# Mutating a minibinder against an actinomycete transcriptional repressor

The target is a transcriptional repressor from Actinomycetes, possibly just one domain of it. Its binding site combines a helical surface near the N-terminus with neighboring loops. The binder is an 88-residue miniprotein that presents a β-sheet to this site.

Target sequence: MRVTAPRLAVLAELHRHPHADADAIAKGVRRQLGKVSTQAVYDVLRALTEAGLVRRIQPANSPARFEVRVGDNHHHVVCRRCGAISDVDCAVGEVPCLEASDPEGFRIEEAEVIYWGICPDCQSE

Starting binder: GPPPKLKVKVTVPKKDFKSYSVYVYEAKGNYLVTIEVDGSLYIVLLEKEEKDGKTTYEVAAMPVDGKYKIKSVTFDDEKKILTVILEN

Computed backbone of the complex, before any changes:
């Protein structure tokens, strides 16, 4: 299997299922390519994240999730009950939505905002 | 702002073909190209390689959900032209 083919399959899977965790991605990649080790999928995810082609999000007490929506300033909302994640666009026209009043000498590259709540499915219990 | 510019050509096997949409994302010298054609989605990955002081790209494409098969994908490293040919 060519090095590029597994990376492409992971990217395609993340277009189909945004915010998937690594185990879900591995299952989808196997459906596309057949035999692919779980370790190979983890290695691909690490390489794609380091290359800036995939974003890794890890909410507190939750598995890491991955997405192909990169290069914009969007945020996430996470369900406290089931762990469901949805994208949240920058809520306000401020640039960025929230600026650090004192960056402490850092060159700031991104800000991550996570909202927590109860998803519609969990609300209907 | 994307320098360098990447030109993308897509051939679709449909006589009354409508336009296609192309989104090019570049990070650290690699390109992820998303092509939407006739309600179908395709991705192309161009991965930068440095070999003997020369920069080339490995290129591969895959349908995300596609009516058309990918007949070929090629990249002209000098002209920065990506060509994707789709077939029935």
């Amino acid at each position: 299997m060519r090095v590029t083919a597994p990376r492409l399959a992971v990217l395609a899977e993340l277009h189909r299922h945004p915010h998937a965790d690594a185990d879900a991605i591995a299952k989808g990649v196997r459906r596309q390519l057949g035999k692919v080790s779980t370790q190979a999928v983890y290695d691909v995810l690490r390489a794609l994240t380091e290359a800036g082609l995939v974003r890794r999000i890890q909410p507190a007490n939750s598995p890491a999730r991955f997405e192909v929506r990169v290069g914009d300033n969007h945020h996430h909302v996470v369900c406290r009950r089931c762990g469901a994640i949805s994208d949240v666009d920058c809520a306000v026209g401020e640039v960025p939505c929230l600026e650090a009043s004192d960056p402490e000498g850092f060159r700031i590259e991104e800000a991550e905002v996570i909202y927590w709540g109860i998803c519609p499915d969990c609300q209907s219990e | 702002g994307p320098p360098p510019k990447l030109k993308v050509k897509v051939t679709v096997p449909k006589k009354d073909f409508k336009s296609y949409s192309v989104y090019v994302y570049e990070a650290k010298g690699n390109y992820l190209v998303t092509i939407e054609v006739d309600g179908s989605l395709y991705i192309v990955l161009l991965e930068k390689e440095e070999k003997d002081g020369k920069t080339t790209y490995e290129v591969a494409a895959m349908p995300v959900d596609g009516k058309y098969k990918i007949k070929s994908v090629t990249f002209d490293d000098e002209k920065k032209i990506l060509t994707v040919i789709l077939e029935n």

All structures and outcomes here come from structure prediction, and no binding has been measured. Each variant is made from, and compared with, the best design so far, called the incumbent. Mutations always refer to the binder.

## K5P + P13N + I43V

What follows from changing two loop residues and shortening Ile43 on strand 4?

Predicted affinity is about the same, so the starting design remains the incumbent. Neither loop position makes steady contact. Ile43 packs against the target's Leu8, Leu11, Ala12 and His15, whereas valine keeps only Ala12. The binder's Thr34 gains a hydrogen bond to target His15, which may compensate.

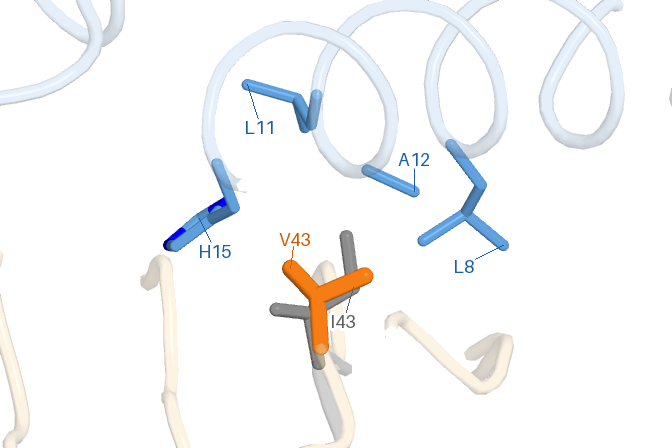
I43V near target Leu8, Leu11, Ala12 and His15, with the old side chain gray, the new one orange and target residues blue. The close-ups each come from a single predicted structure, whose polar contacts are dashed; the discussion ignores those that don't recur across predictions.

## E47L

How does leucine compare with glutamate at position 47 on strand 4?

Predicted affinity hardly changes, and the incumbent stays. Glu47 forms a hydrogen bond with target Thr4 and a salt bridge with Arg7. Leucine can form neither but still packs against Arg7, while the binder's Glu58 settles against Thr4. The polar bonds seem to bring little net benefit.

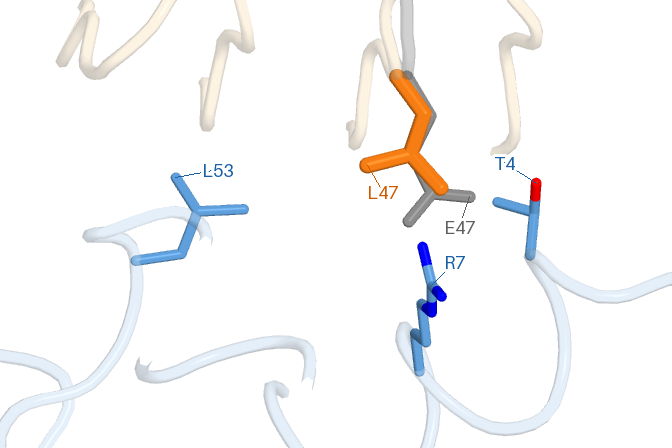
E47L with target Thr4, Arg7 and Leu53.

## T11I

What does isoleucine do in place of Thr11 on strand 1?

Predicted affinity holds level, and the mutation is dropped. Neither residue steadily touches the target, so the added hydrophobic surface has no partner there.

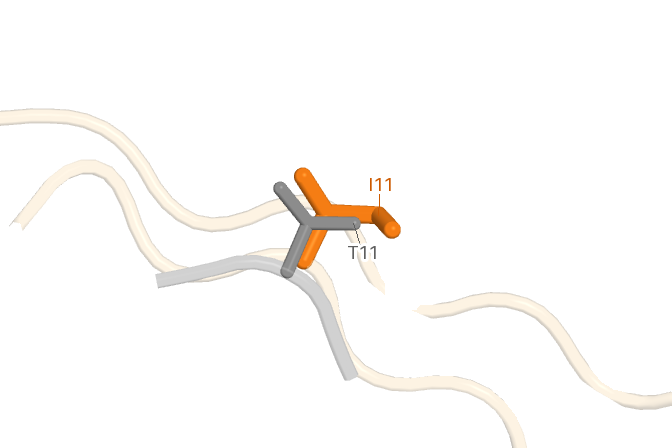
T11I, with no target residue near enough to draw.

## K80A

What happens when Lys80 on strand 7 becomes alanine?

The predicted affinity stays where it was, as does the incumbent. Both residues lie outside the interface, and removing the charge breaks no steady contact with the target.

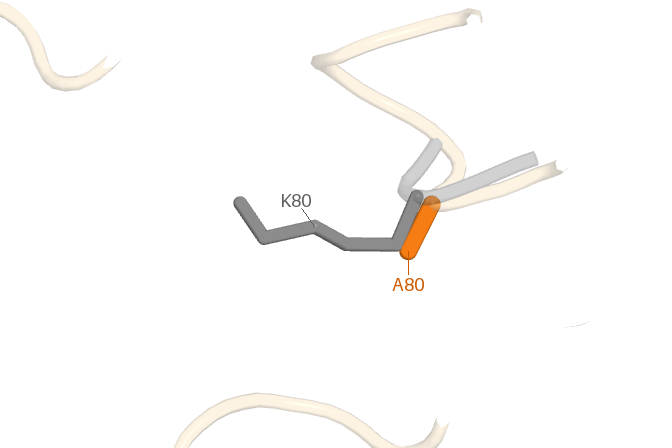
K80A, with no target residue close enough to show.

## L41I + E58I + M62A

How does the design respond to these mutations on strands 4 and 5?

Predicted affinity is essentially unchanged, and none is kept. Ile41 packs on target His15 as leucine did. Ile58 rests against target Thr4, which glutamate only grazed. Ala62 retains methionine's contact with target Leu8 but loses Ala9. Small gains and losses may cancel.

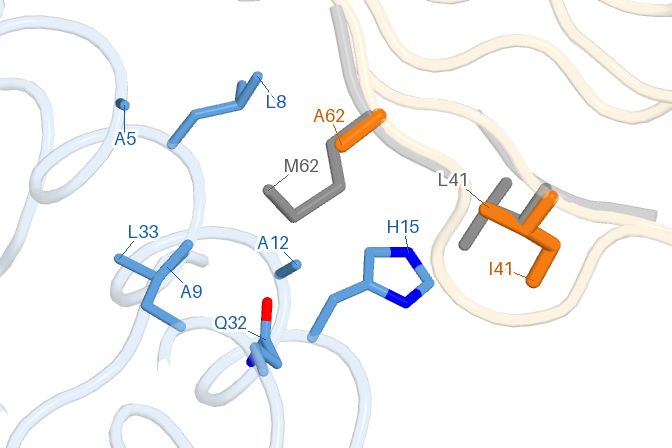
M62A and L41I near target Leu8, Ala9, Ala12 and His15.

## T34Y + I43L + E58L

What comes of tyrosine on strand 3 and leucines on strands 4 and 5?

Predicted affinity is lower, so the incumbent stands. Leu43 keeps the target's Leu11 and Ala12 but loses Leu8 and His15. Tyr34 only brushes target His15 and Val68, and Leu58, like glutamate, only brushes Thr4. Lost packing could contribute, but the earlier variant with Val43 lost more without penalty, so the cause is unclear.

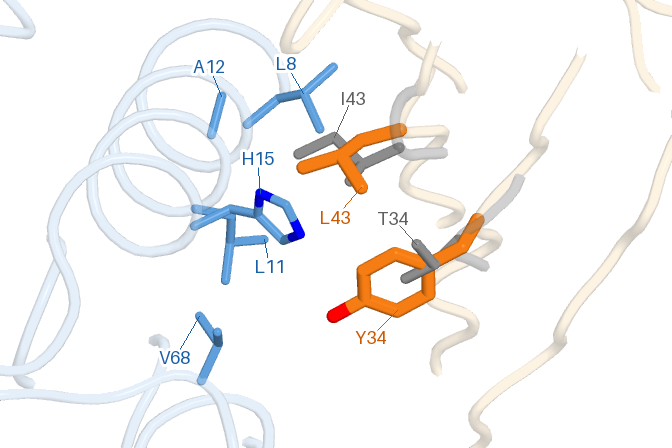
I43L and T34Y with target Leu8, Leu11, Ala12, His15 and Val68.

## N30F + E58N + V64D

How does phenylalanine on strand 3 fare alongside two polar substitutions on strand 5?

Predicted affinity is much lower, and the variant is discarded. Val64 packs against target Ala12 and His15, and its backbone hydrogen-bonds to Arg16. Aspartate trades all this for a salt bridge with Arg16. Phe30 packs more closely on target Ala51 and Leu53, while Asn58 makes no steady contact. The binder's Lys28 also swaps its hydrogen bond to target Glu50 for one to Ala51. Losing Val64's packing is a plausible cause, though it is not tested alone.

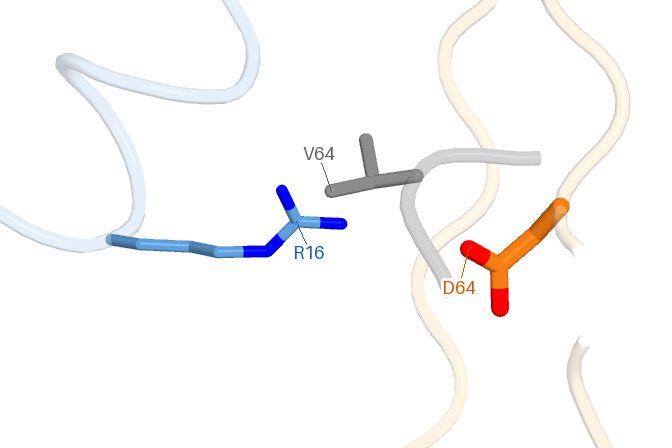
V64D and target Arg16, with the old binder laid onto the new pose.

## T34S

What is the effect of removing Thr34's methyl group?

There is no real shift in predicted affinity, and threonine stays. Both side chains sit on the fringe of target His15, so the methyl appears to contribute little.

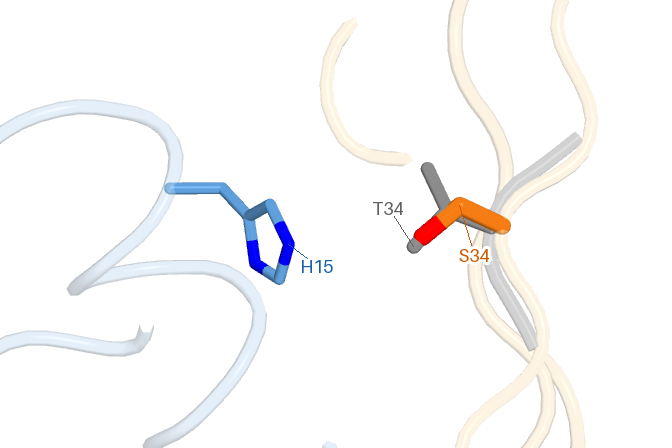
T34S beside target His15.

## Y25H + E47L + E78D

What happens with histidine on strand 2, leucine at 47 and a shorter acid in a loop?

Predicted affinity matches that of the incumbent, which is retained. Tyr25 lies against target Leu53, Val70 and Gly71. The smaller histidine ring loses Gly71 but hydrogen-bonds to the backbone of target Gly52, perhaps an even trade. Leu47 again gives up the polar bonds while packing on target Arg7, and position 78 makes no steady contact.

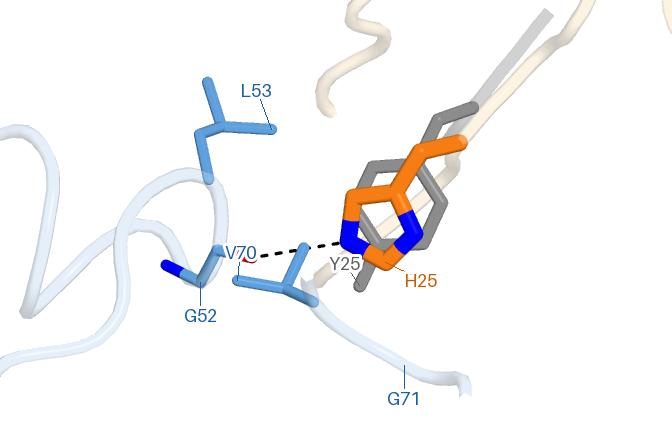
Y25H with target Gly52, Leu53, Val70 and Gly71.

## A60G

What does replacing Ala60 on strand 5 with glycine do?

Predicted affinity is higher, and this variant becomes the incumbent. Alanine lightly touches target Thr4 and Leu8, and glycine grazes these and Arg2. Such faint contacts do not explain the gain. Glycine usually destabilizes a strand, but here the missing methyl may let the target's N-terminal segment lie closer to the sheet.

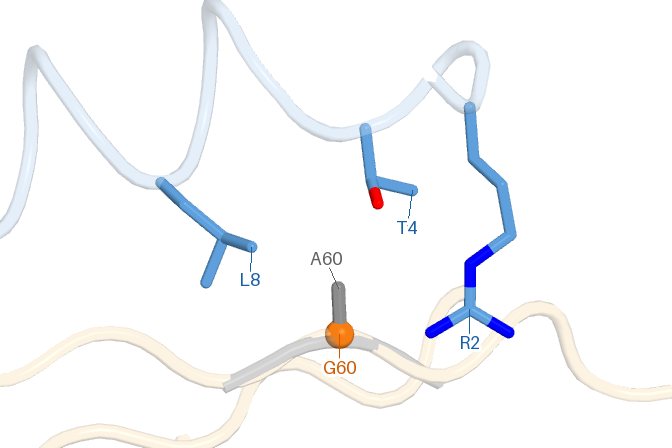
A60G with target Arg2, Thr4 and Leu8.

## E58D

How does shortening Glu58 to aspartate affect the design?

Predicted affinity barely moves, so the mutation is not kept. The charge is preserved, and a glancing contact with target Thr4 gives way to an equally faint one with Arg2.

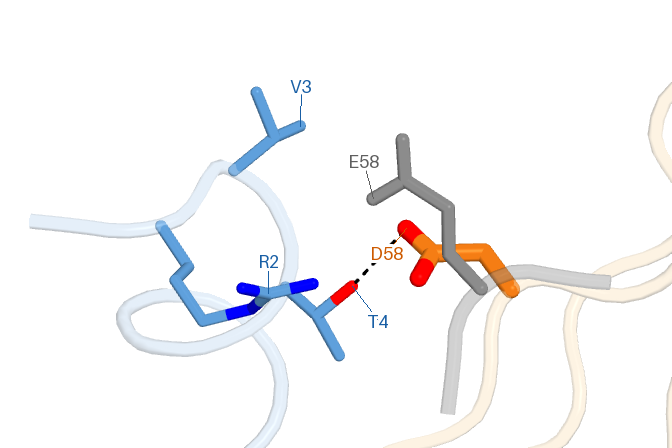
E58D with target Arg2, Val3 and Thr4.

## I43E + L45E + M62R

What results from placing charged residues at these positions on strands 4 and 5?

Predicted affinity is far lower, and the incumbent remains. The original side chains together cover target Leu8, Ala9, Leu11, Ala12 and His15. The variant has no reliably predicted binding arrangement, so its contacts cannot be read. Burying charges against this mostly nonpolar surface is probably costly, but no single mutation can be blamed.

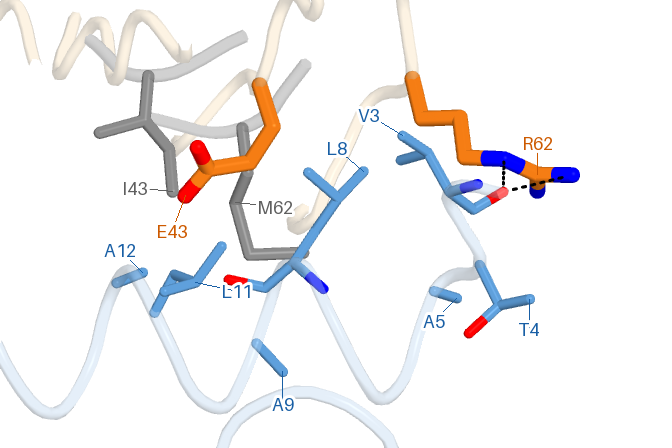
I43E and M62R near target Leu8, Ala9, Leu11 and Ala12.

## Y25K + A27H + I43Y

How do lysine and histidine on strand 2 work with tyrosine at 43?

The variant has much lower predicted affinity and is set aside. Lys25 loses the incumbent tyrosine's hydrogen bond to target Gly52 and its packing on Gly71. His27 contacts target Ala51, whereas alanine sat against Gly52, and Tyr43 loses target Leu8. The binder's Lys28 also lets go of target Glu50 and Ala51, and its Leu45 leaves target Leu11. The larger residues at 27 and 43 may keep the sheet from seating properly.

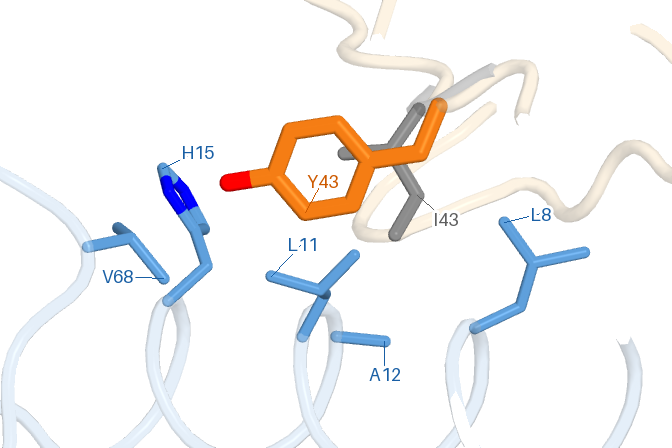
I43Y with target Leu8, Leu11, Ala12, His15 and Val68.

## T34S with Gly60 present

What does serine at 34 do in the current incumbent?

Predicted affinity is again about equal, and the incumbent is unchanged. As before, either residue makes only marginal contact with target His15.

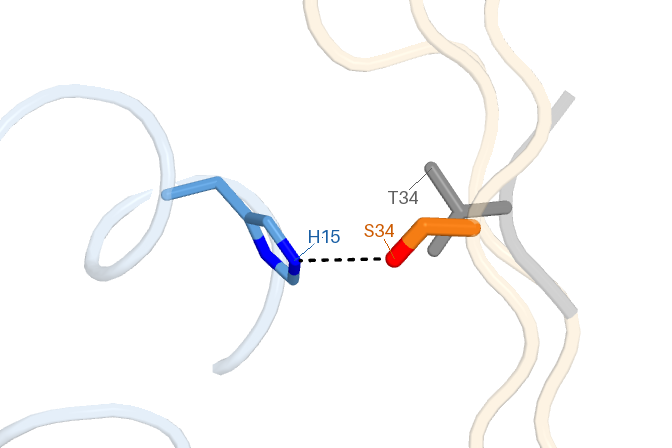
T34S next to target His15.

## T34S + E47L + E58D

What happens when these previously tested mutations are combined?

Predicted affinity is higher, and all three join Gly60 in the new incumbent. Leu47 leaves target Thr4 and Arg7, giving up the salt bridge, and packs on Met1 and Val3. Asp58 goes from glutamate's light touch on Thr4 to packing on target Arg2 and Val3, with a hydrogen bond to Val3's backbone. Ser34 still skims target His15. Elsewhere, the binder's Tyr23 gains packing and a hydrogen bond with target Val70, and its Tyr25 reaches Arg69, although Ile43 loses Leu8.

Each mutation was neutral alone, though E47L was tested only before Gly60 arrived. The gain seems to depend on the combination, perhaps because it holds the target's N-terminus against the sheet.

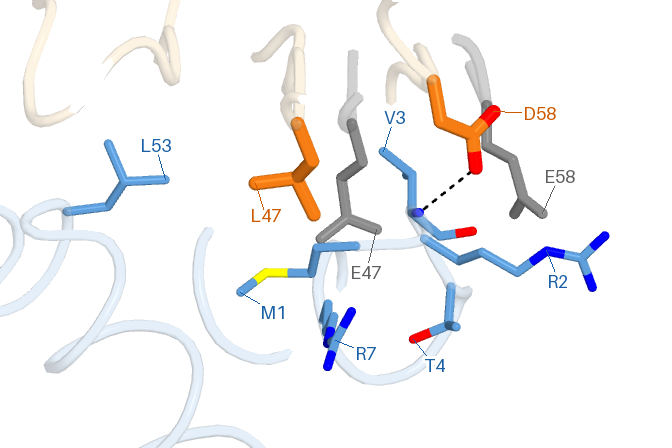
E47L and E58D with target Met1, Arg2, Val3, Thr4 and Arg7.

## E36R + L41E + I43V

How does the design take a charge reversal on strand 3, plus glutamate and valine on strand 4?

Predicted affinity is comparable, and none is carried forward. Position 36 has no steady target contact. Glu41 only grazes target His15, where leucine packed, and Val43 keeps Ala12 and His15 but loses Leu11. The backbone of binder Pro63 gains a hydrogen bond to target Arg16, while binder Asn30 loses one to Ala51. Position 41 may tolerate charge because it lies at the edge of the nonpolar patch.

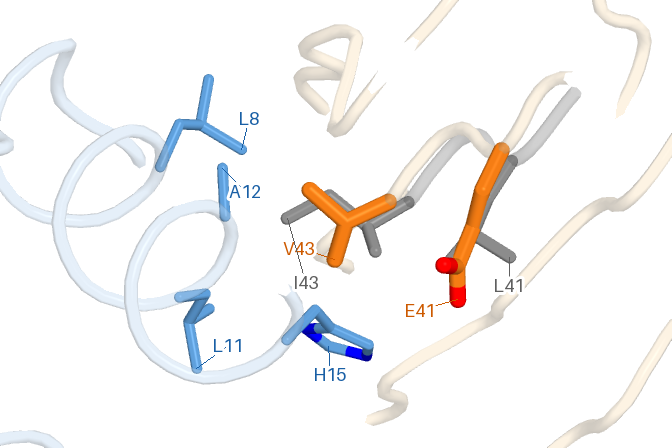
L41E and I43V with target Leu8, Leu11, Ala12 and His15.

## G60Y

What does tyrosine do in place of Gly60?

Predicted affinity is far lower, so glycine stays. Gly60 lies just within reach of target Val3 and Leu8, whereas the tyrosine variant yields no dependable model of the complex. Together with A60G, this suggests there is very little room for a side chain here.

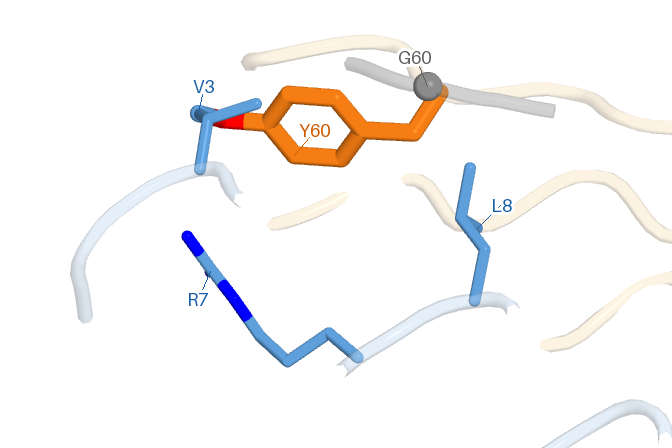
G60Y with target Val3, Arg7 and Leu8.

## I70V

What follows from trimming Ile70 on strand 6 to valine?

No meaningful change in predicted affinity appears, and the incumbent holds. Neither residue steadily contacts the target. The binder's Met62 shifts from target Ala9 to Ala12, with no evident consequence.

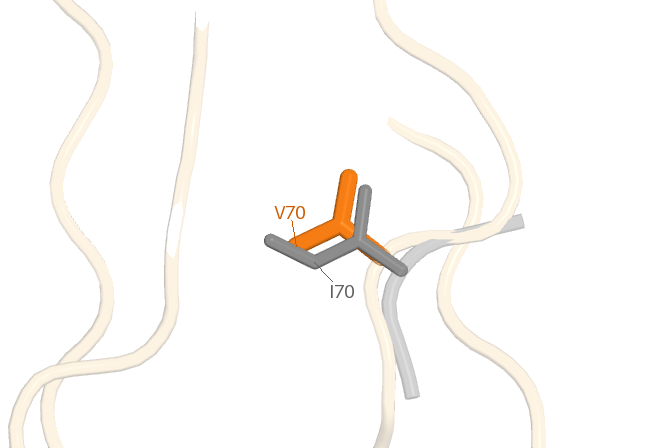
I70V, with no target residue near enough to appear.

## The final design

The best design carries T34S + E47L + E58D + A60G. Its predicted affinity is much higher than that of the start, and its interface is modelled with confidence.

Final binder: GPPPKLKVKVTVPKKDFKSYSVYVYEAKGNYLVSIEVDGSLYIVLLLKEEKDGKTTYDVGAMPVDGKYKIKSVTFDDEKKILTVILEN

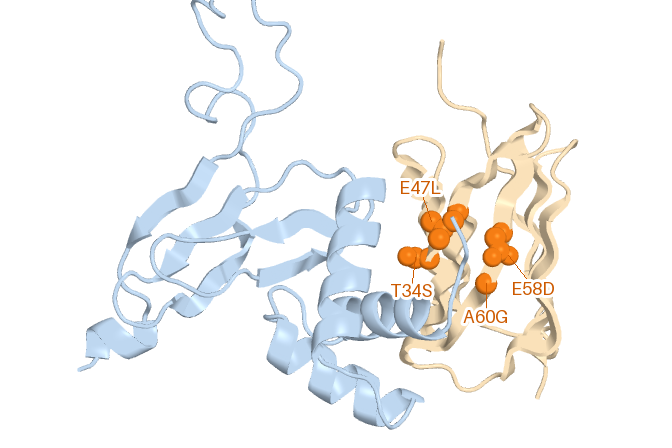
The final complex, with the target pale blue, the binder pale orange and side chains that differ from the start as orange spheres.

## What this target wants from a binder

The predictions favor a nonpolar sheet face against the target helix bearing Leu8, Ala9, Leu11, Ala12 and His15. The binder supplies it through Leu32, Ile43, Leu45, Met62 and Val64, whose backbone also bonds to target Arg16. Valine at 43, alanine at 62 and glutamate at 41 are tolerated in the combinations tried.

Against the target's loops, the favored design places Tyr23 and Tyr25, which both pack and hydrogen-bond to the backbone, at Val70 and Gly52 respectively. A small Ala27 sits beside them, while Lys28 and Asn30 bond to the backbone of target Glu50 and Ala51.

At the target's N-terminus, the predictions favor glycine at binder position 60 together with hydrophobic Leu47 and short, polar Asp58, a pair that arrived with Ser34. In this arrangement the backbone of binder Lys48 also bonds to target Met1.

The clearest thing to avoid is bulk at 60. Charges at 43, 45, 62 and 64, and large rings at 27 and 43, also accompany steep predicted losses, though only in variants with several mutations. The mutations tried away from the interface offer no predicted gain.